# Shaping a minibinder against an Aeropyrum FUR family regulator

Let's begin with the starting design, a 94-residue minibinder that lays its first and third helices against a FUR family transcriptional regulator from Aeropyrum. Every structure and outcome we discuss is a computed prediction, and none has been measured.

Here is the target: MDDKQLYQVLNMIRKRGMRLTPQRVALVKYVLGNVEKHESLREIHEKISRDMPGISVSTVYHTLKLLEELGFIKTFEINGKIHIDRPHFHINLHCLDTGKITDMDVDLGGIAEKLGESGLKIRNIIVEVENCDQSQGKHE

And here is the starting binder: MKKPSKLMDLLFDANANRILSLGDEAENADEEEKKEILKILDEMEDDIDAGFKKMIDFLDKYPDPEAKKSKKILKEMKKILKEMIKILKKIIKQ

In silico complex, binder last:
């Protein structure tokens, strides 16, 4: 996480007239430093609660939406669960065997072009895969 | 009189806002002004240590079921404010 980025986010919050609470500052710092983990709202809440007892899930949710509004993260939903993501466009690979979410850079040329011709903008792409533990060998 | 948790939040907000405001001042500061801002940040760090120590000592003198929780939050608040000062000093020295 870039130290300058944390300063910029906190300053944007202050200049919007919002109070800088320790809960909000801790959340911003944590989320910006861990965006690549694709953690769910619940996972983030659990980790922050260890240092900030009594923080509500609602506080976590609203802080995530603030960061998304400011352009520092994206959120997406899998099975009704909200997850954080990097703000740059990419494919989210969801392994059904393990539950892991990882990034994949793939050329979407034809798909993106066709949707663009219809005036549609891709928000997120999630690809569900199986057999994720085949890294041990090539059988089949 | 306000409850201790509200006073803690107000103190955190005041310190955090002042740290960030000094960062705004540093963006257009010359080298002499940057030295003065760094000195102010050092003084703030000392004031934060002293102020949080007083609050923790108060909770130690008047223990109740919430005192342990409040002390944990105070220690985290102090840690966050000192880290904000550290980050700003690093930015100013670049």

On the binder's first helix, Phe12 nestles against the target's Leu20, Thr21, Pro22 and Val25. The binder's own Leu20 meets target Tyr7, Leu10 and Arg14, while its Asp24 forms salt bridges with target Arg14 and Lys15. The third helix stretches from target Pro53, past Asp51 and Val25, to Asp3 and Tyr7.

We compare each variant with the parent sequence, meaning the best design so far. Swaps are always in the binder, and they carry forward only when the variant improves on that parent.

## 1. Position 91

With isoleucine 91 to serine in place, predicted binding is about the same as for the parent sequence. Isoleucine rests against target Tyr7, whereas little serine finds no lasting partner. Binder Asp24 also loses its bridge to target Lys15. Apparently neither contact is essential.

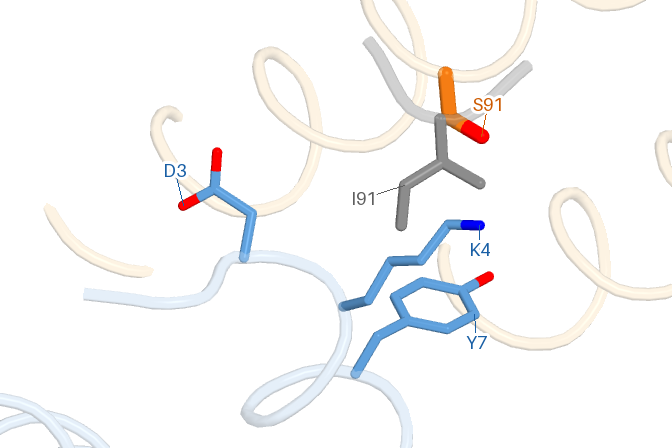
Isoleucine 91 to serine near target Asp3, Lys4 and Tyr7, with the old side chain gray, the new one orange and target residues blue. Only one of the repeated predictions is pictured each time, with dashes for its possible hydrogen bonds; the text counts only contacts that most of the models share.

## 2. Position 9

Modelling aspartate 9 to phenylalanine suggests unchanged binding. Aspartate only grazes target Pro22, while phenylalanine settles against it. Aromatic rings often pair well with proline, yet the added contact brings no evident gain.

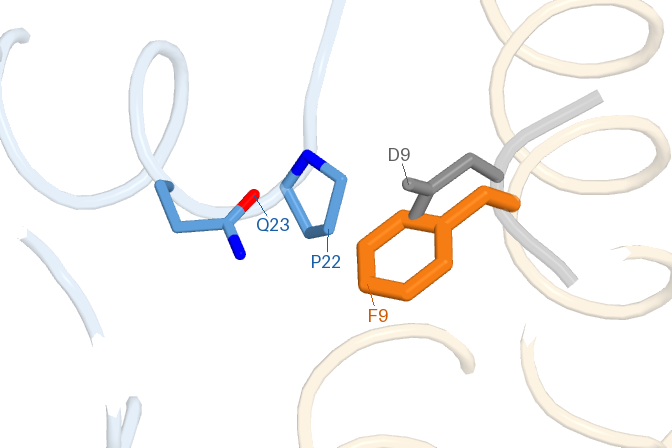
Aspartate 9 to phenylalanine near target Pro22 and Gln23.

## 3. Positions 21 and 90

In the variant with serine 21 to threonine and lysine 90 to glycine, the binder's predicted hold is unchanged. Threonine, like serine, just brushes target Arg14. Glycine gives up lysine's salt bridge to target Asp3, so that bridge looks dispensable.

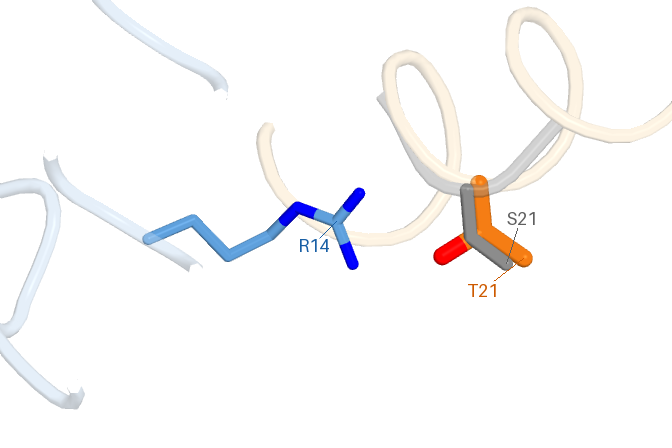
Serine 21 to threonine beside target Arg14.

## 4. Positions 73, 80 and 87

Next, isoleucine 73 to valine, isoleucine 80 to tryptophan and isoleucine 87 to serine: a worse binder, by prediction. Valine loses a faint touch on target Pro53. Tryptophan extends from target Val25 to Ala26 and Lys29, and serine adds a hydrogen bond to target Asp3. The ring may be too bulky, or the smaller residues may pack poorly; we cannot separate these possibilities.

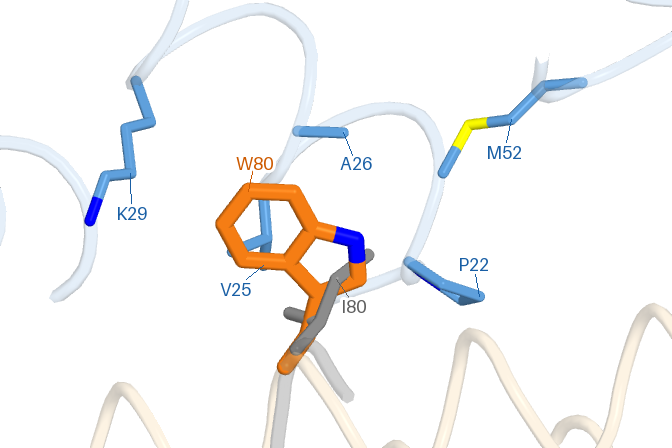
Isoleucine 80 to tryptophan near target Val25, Ala26 and Lys29.

## 5. Positions 9, 12 and 27

Were the binder to take on aspartate 9 to glutamate, phenylalanine 12 to isoleucine and glutamate 27 to lysine, we would expect no change in binding. Glutamate reaches target Pro22, while isoleucine keeps Pro22 but lets go of target Leu20, Thr21 and Val25. Lysine puts a positive charge near target Lys15. Fresh packing by binder Met77 and Ile80, on target Ala26 and Lys29 respectively, may offset these costs.

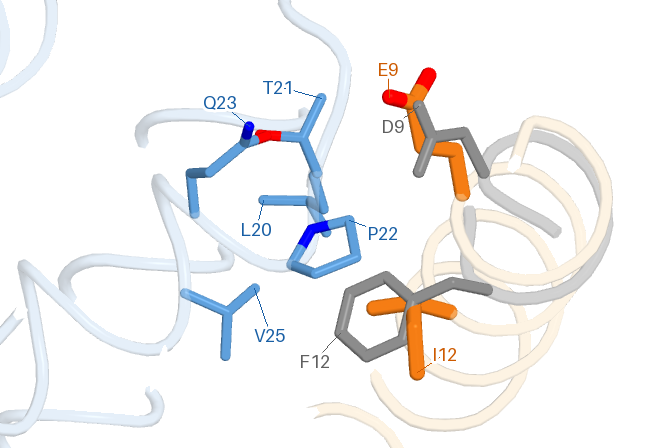
Phenylalanine 12 to isoleucine and aspartate 9 to glutamate near target Leu20, Pro22 and Val25.

## 6. Positions 12, 17 and 20

Now phenylalanine 12 to glutamine, asparagine 17 to phenylalanine and leucine 20 to isoleucine: a large predicted regression from the parent sequence. The variant cannot be placed reliably on the target, so its contacts are unknown. In the parent, these residues cover the target's Leu20 to Val25 patch, along with Tyr7, Leu10 and Arg14. Disturbing both patches at once may be too much.

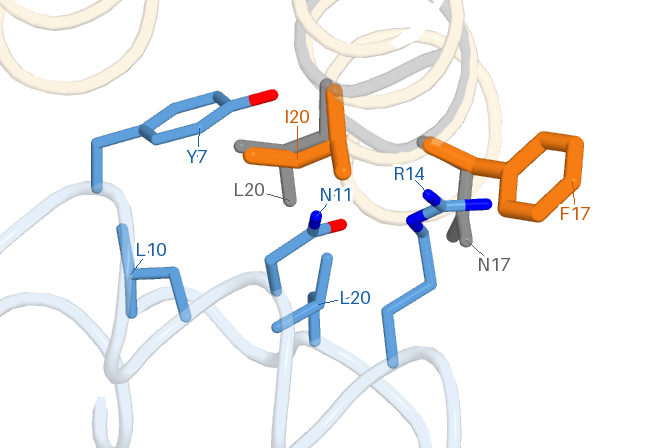
Leucine 20 to isoleucine and asparagine 17 to phenylalanine, overlaid on the earlier design's pose near target Tyr7, Leu10 and Arg14.

## 7. Position 85

With isoleucine 85 to valine, computed binding stays about level with the parent sequence. Neither side chain engages the target, which probably explains why trimming one carbon matters so little.

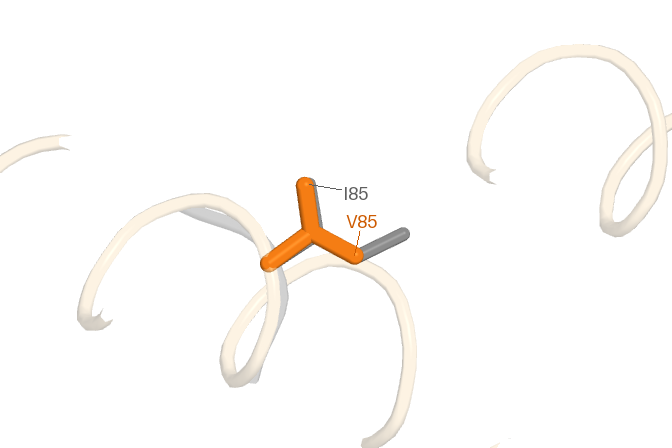
Isoleucine 85 to valine, with no target residue near enough to draw.

## 8. Position 17

Evaluating asparagine 17 to serine suggests no shift in predicted binding. Asparagine lies against target Arg14; the shorter serine only skims it and target Leu20. That side-chain packing seems to contribute little.

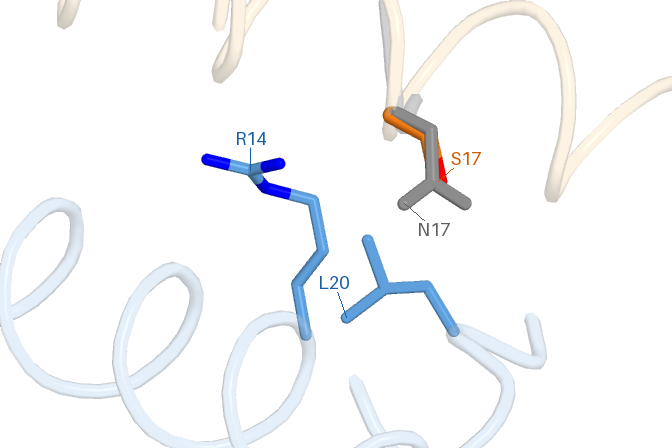
Asparagine 17 to serine near target Arg14 and Leu20.

## 9. Position 76

In the glutamate 76 to threonine variant, the binder's predicted hold is stronger. Glutamate places its negative charge close to target Asp51. Threonine stays against target Asp51 and Met52, removes that repulsion and hydrogen bonds to Asp51's backbone. Both effects plausibly help, and this lone swap enters the parent sequence.

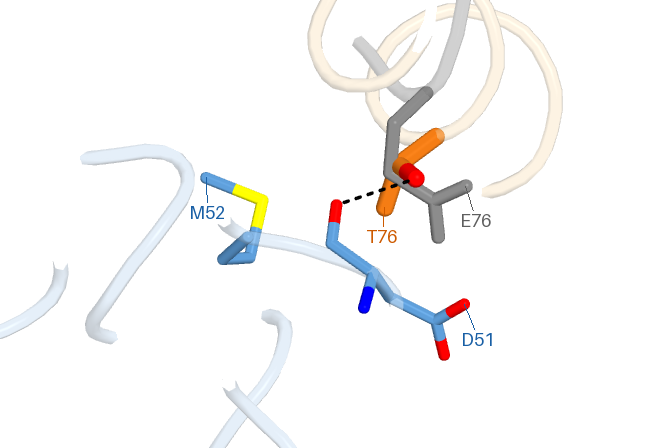
Glutamate 76 to threonine beside target Asp51 and Met52.

## 10. Positions 86 and 91

Lysine 86 to arginine with isoleucine 91 to methionine: a better binder, as modelled. Arginine just reaches target Asp3, where lysine had no steady partner. Flexible methionine keeps isoleucine's contact with target Tyr7 and adds Lys4. Since serine was tolerated at 91, we should be wary of crediting that packing alone. Both swaps carry forward.

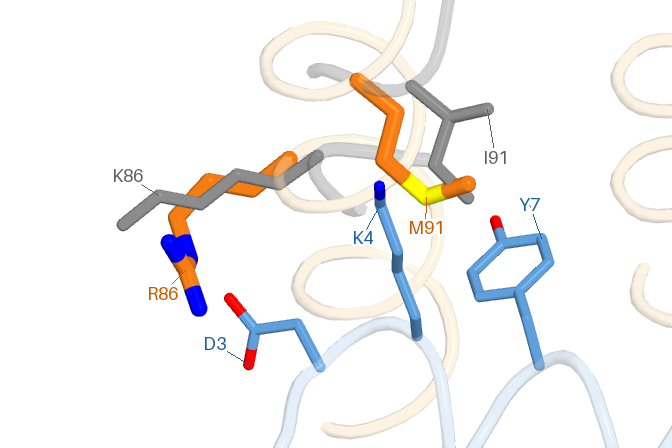
Isoleucine 91 to methionine and lysine 86 to arginine near target Asp3, Lys4 and Tyr7.

## 11. Positions 10 and 76

Were we to change leucine 10 to lysine and threonine 76 to tyrosine, the expected result would be weaker binding. Position 10 hardly meets target Arg19 either way. Tyrosine adds contact with target Ala26 but forfeits the hydrogen bond to target Asp51's backbone. That loss is a reasonable suspect, though lysine may contribute.

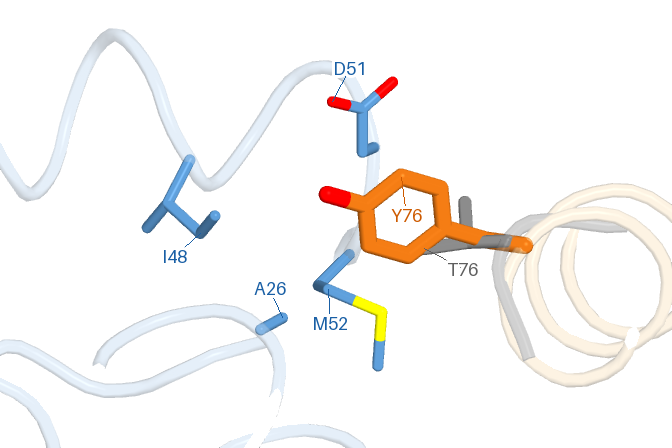
Threonine 76 to tyrosine near target Ala26, Asp51 and Met52.

## 12. Positions 11 and 21

For leucine 11 to glutamate with serine 21 to aspartate, the prediction is an improvement on the parent sequence. Position 11 stays clear of the target. Aspartate turns serine's glancing contact with target Arg14 into a salt bridge, and binder Asn17 and Leu20 gain backbone hydrogen bonds to that arginine. Charge pairing is the likely explanation, although it is not tested alone. We keep both swaps.

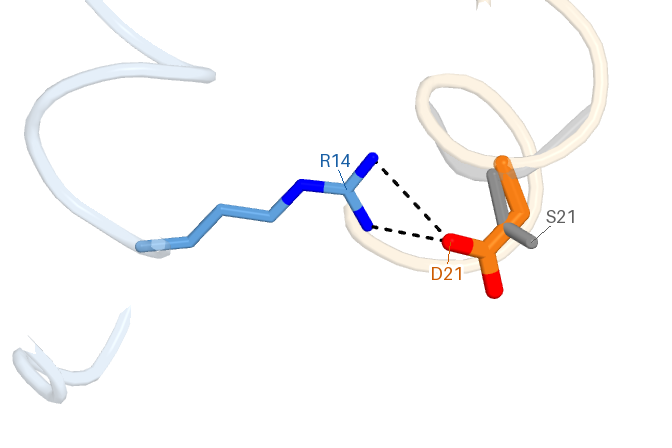
Serine 21 to aspartate beside target Arg14.

## 13. Positions 12 and 13

With phenylalanine 12 to tyrosine and aspartate 13 to glutamate, predicted binding is weaker than for the parent sequence. Glutamate trades aspartate's hydrogen bond to the backbone of target Leu20 for a salt bridge with target Arg19. Tyrosine retains target Thr21, Pro22 and Val25 but loses Leu20, as does binder Ala16. Perhaps the added hydroxyl sits poorly in this largely nonpolar patch.

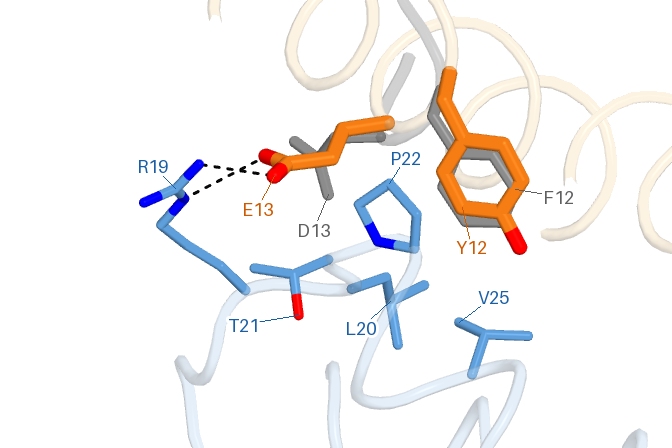
Phenylalanine 12 to tyrosine and aspartate 13 to glutamate near target Arg19, Leu20, Pro22 and Val25.

## 14. Positions 84, 87 and 91

Modelling methionine 84 to glutamate, isoleucine 87 to histidine and methionine 91 to isoleucine suggests far poorer binding. Position 84 shifts from target Leu10 to Leu6, bringing a charge against a hydrophobic side chain, which is probably costly. Histidine still meets target Asp3, and isoleucine touches target Asp3 and Lys4 where methionine met Lys4. Blame may be shared.

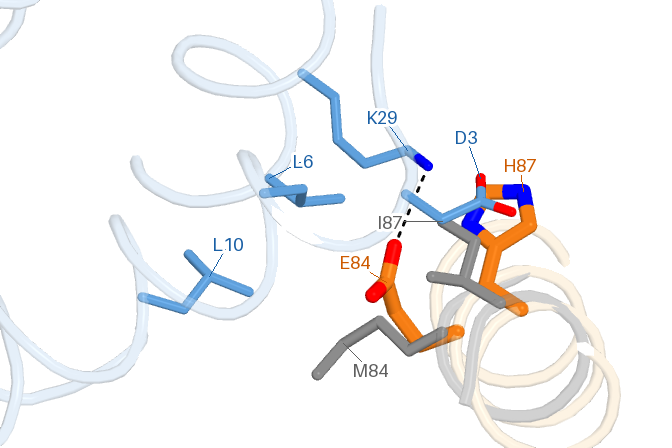
Isoleucine 87 to histidine and methionine 84 to glutamate near target Asp3, Leu6 and Leu10.

## 15. Positions 69, 72 and 77

In the variant with lysine 69 to tyrosine, lysine 72 to glutamate and methionine 77 to arginine, the computed hold is much weaker. Tyrosine keeps only a trace of lysine's contact with target Pro53. Glutamate leaves target Asp51 and Pro53, perhaps repelled by the aspartate, and binder Ile73 loses target Met52 and Pro53. Arginine stays on target Pro22 but brings charge to a nonpolar spot. Together, the swaps seem to loosen this end of the helix.

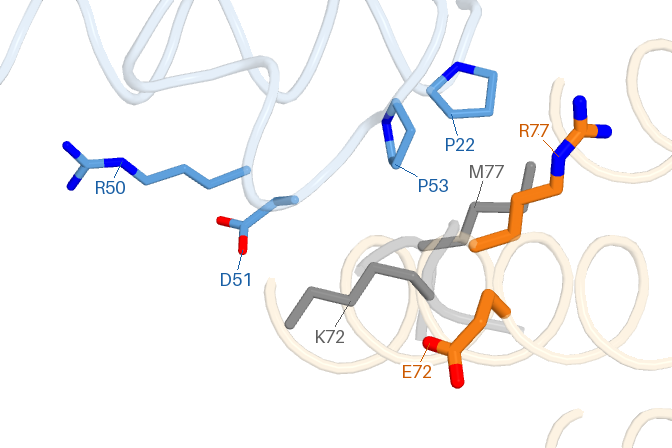
Lysine 72 to glutamate and methionine 77 to arginine near target Pro22, Asp51 and Pro53.

## 16. Positions 9, 13 and 80

Aspartate 9 to glutamine, aspartate 13 to glutamate and isoleucine 80 to leucine: a better predicted binder. Glutamine keeps the contact with target Pro22. Glutamate again exchanges the backbone hydrogen bond for a bridge to target Arg19, and lies along target Leu20 and Thr21. Leucine covers target Val25 as well as Ala26.

We cannot divide the credit, but glutamate's presence here points toward tyrosine as the trouble in variant 13. Binder Phe12 also loses target Leu20 here, so that lost contact cannot by itself explain the earlier setback. All three swaps join the parent sequence.

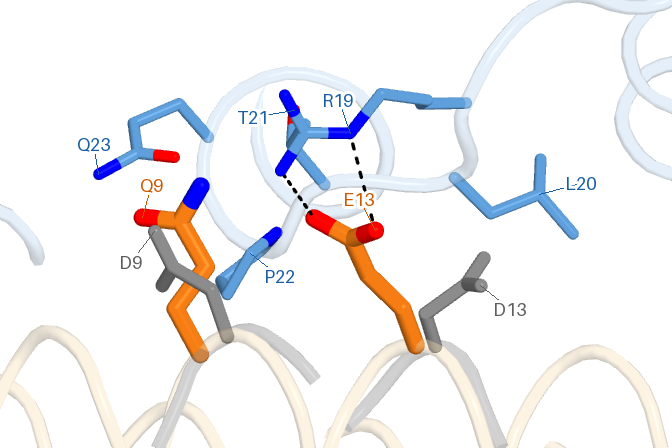
Aspartate 13 to glutamate and aspartate 9 to glutamine near target Arg19, Thr21 and Pro22.

## 17. Positions 24 and 94

Were the binder to adopt aspartate 24 to asparagine and glutamine 94 to glutamate, we would expect binding to stay the same. Asparagine exchanges the salt bridge with target Arg14 for a hydrogen bond to target Asn11, while the terminal glutamate just reaches target Lys4. Binder Asp21 may already give Arg14 enough of a partner.

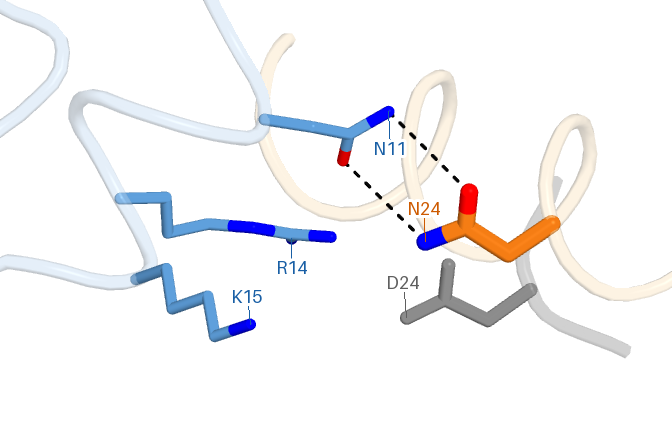
Aspartate 24 to asparagine near target Asn11, Arg14 and Lys15.

## 18. Position 87

For isoleucine 87 to arginine, the prediction is no change from the parent sequence. Isoleucine leans on target Asp3 and Tyr7. Arginine bridges to Asp3, touches target Leu6 and hydrogen bonds to target Asp2's backbone. These polar gains may merely balance the lost packing on Tyr7.

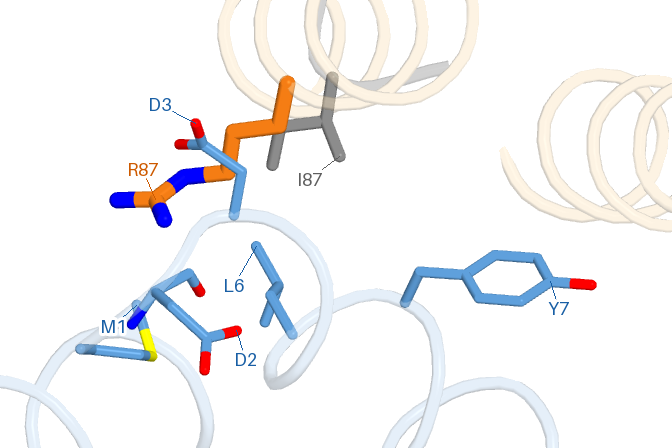
Isoleucine 87 to arginine near target Asp2, Asp3, Leu6 and Tyr7.

## 19. Positions 24, 72 and 90

With aspartate 24 to asparagine, lysine 72 to isoleucine and lysine 90 to glutamate, predicted binding roughly matches the parent sequence. Asparagine again drops the bridge to target Arg14, and glutamate puts a negative charge near target Asp3, with no evident net penalty. Isoleucine preserves lysine's packing on target Asp51 and Pro53, hinting that position 72 can do without a positive charge.

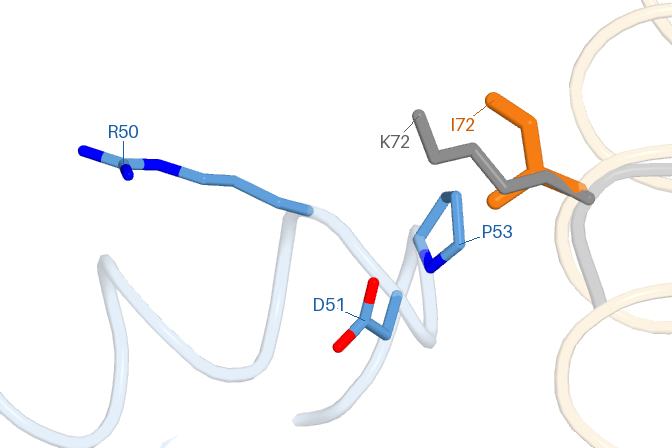
Lysine 72 to isoleucine near target Arg50, Asp51 and Pro53.

## What this target wants

Our best design is variant 16, with a confidently modelled interface and far better predicted binding than the start. It carries Gln9, Glu11, Glu13, Asp21, Thr76, Leu80, Arg86 and Met91.

Here is its sequence: MKKPSKLMQLEFEANANRILDLGDEAENADEEEKKEILKILDEMEDDIDAGFKKMIDFLDKYPDPEAKKSKKILKTMKKLLKEMIRILKKMIKQ

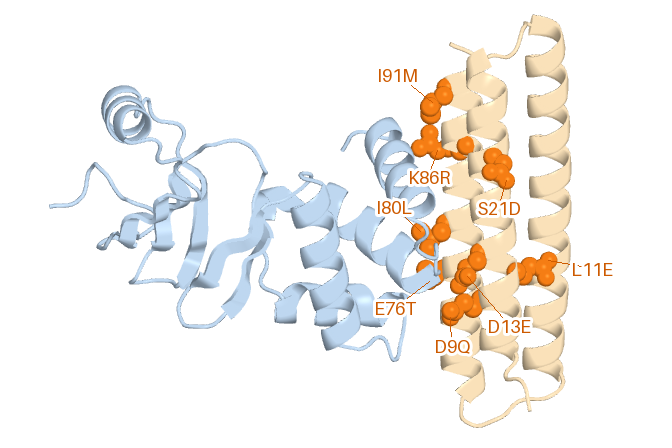
The final complex, with the target pale blue, the binder pale orange and side chains that differ from the start as orange spheres.

The predictions favor a nonpolar center: binder Phe12 and Met77 on target Pro22, binder Leu80 on target Val25 and Ala26, and binder Leu20 and Met84 on target Leu10. Around it, they favor acids at binder positions 13 and 21, facing target Arg19 and Arg14.

The clearest single lesson is binder Thr76, which is small, uncharged and able to hydrogen bond to target Asp51's backbone. Nearby, binder positions 69, 72 and 73 seem to need side chains that stay against target Pro53. Binder Arg86 and Met91 help as a pair near target Asp3, Lys4 and Tyr7, while positions 9, 24 and 90 appear forgiving.

The predictions argue against an acid facing target Asp51. More tentatively, since these swaps come in groups, they discourage charges at binder positions 77 and 84, polar groups at 12, and large rings at 76 and 80.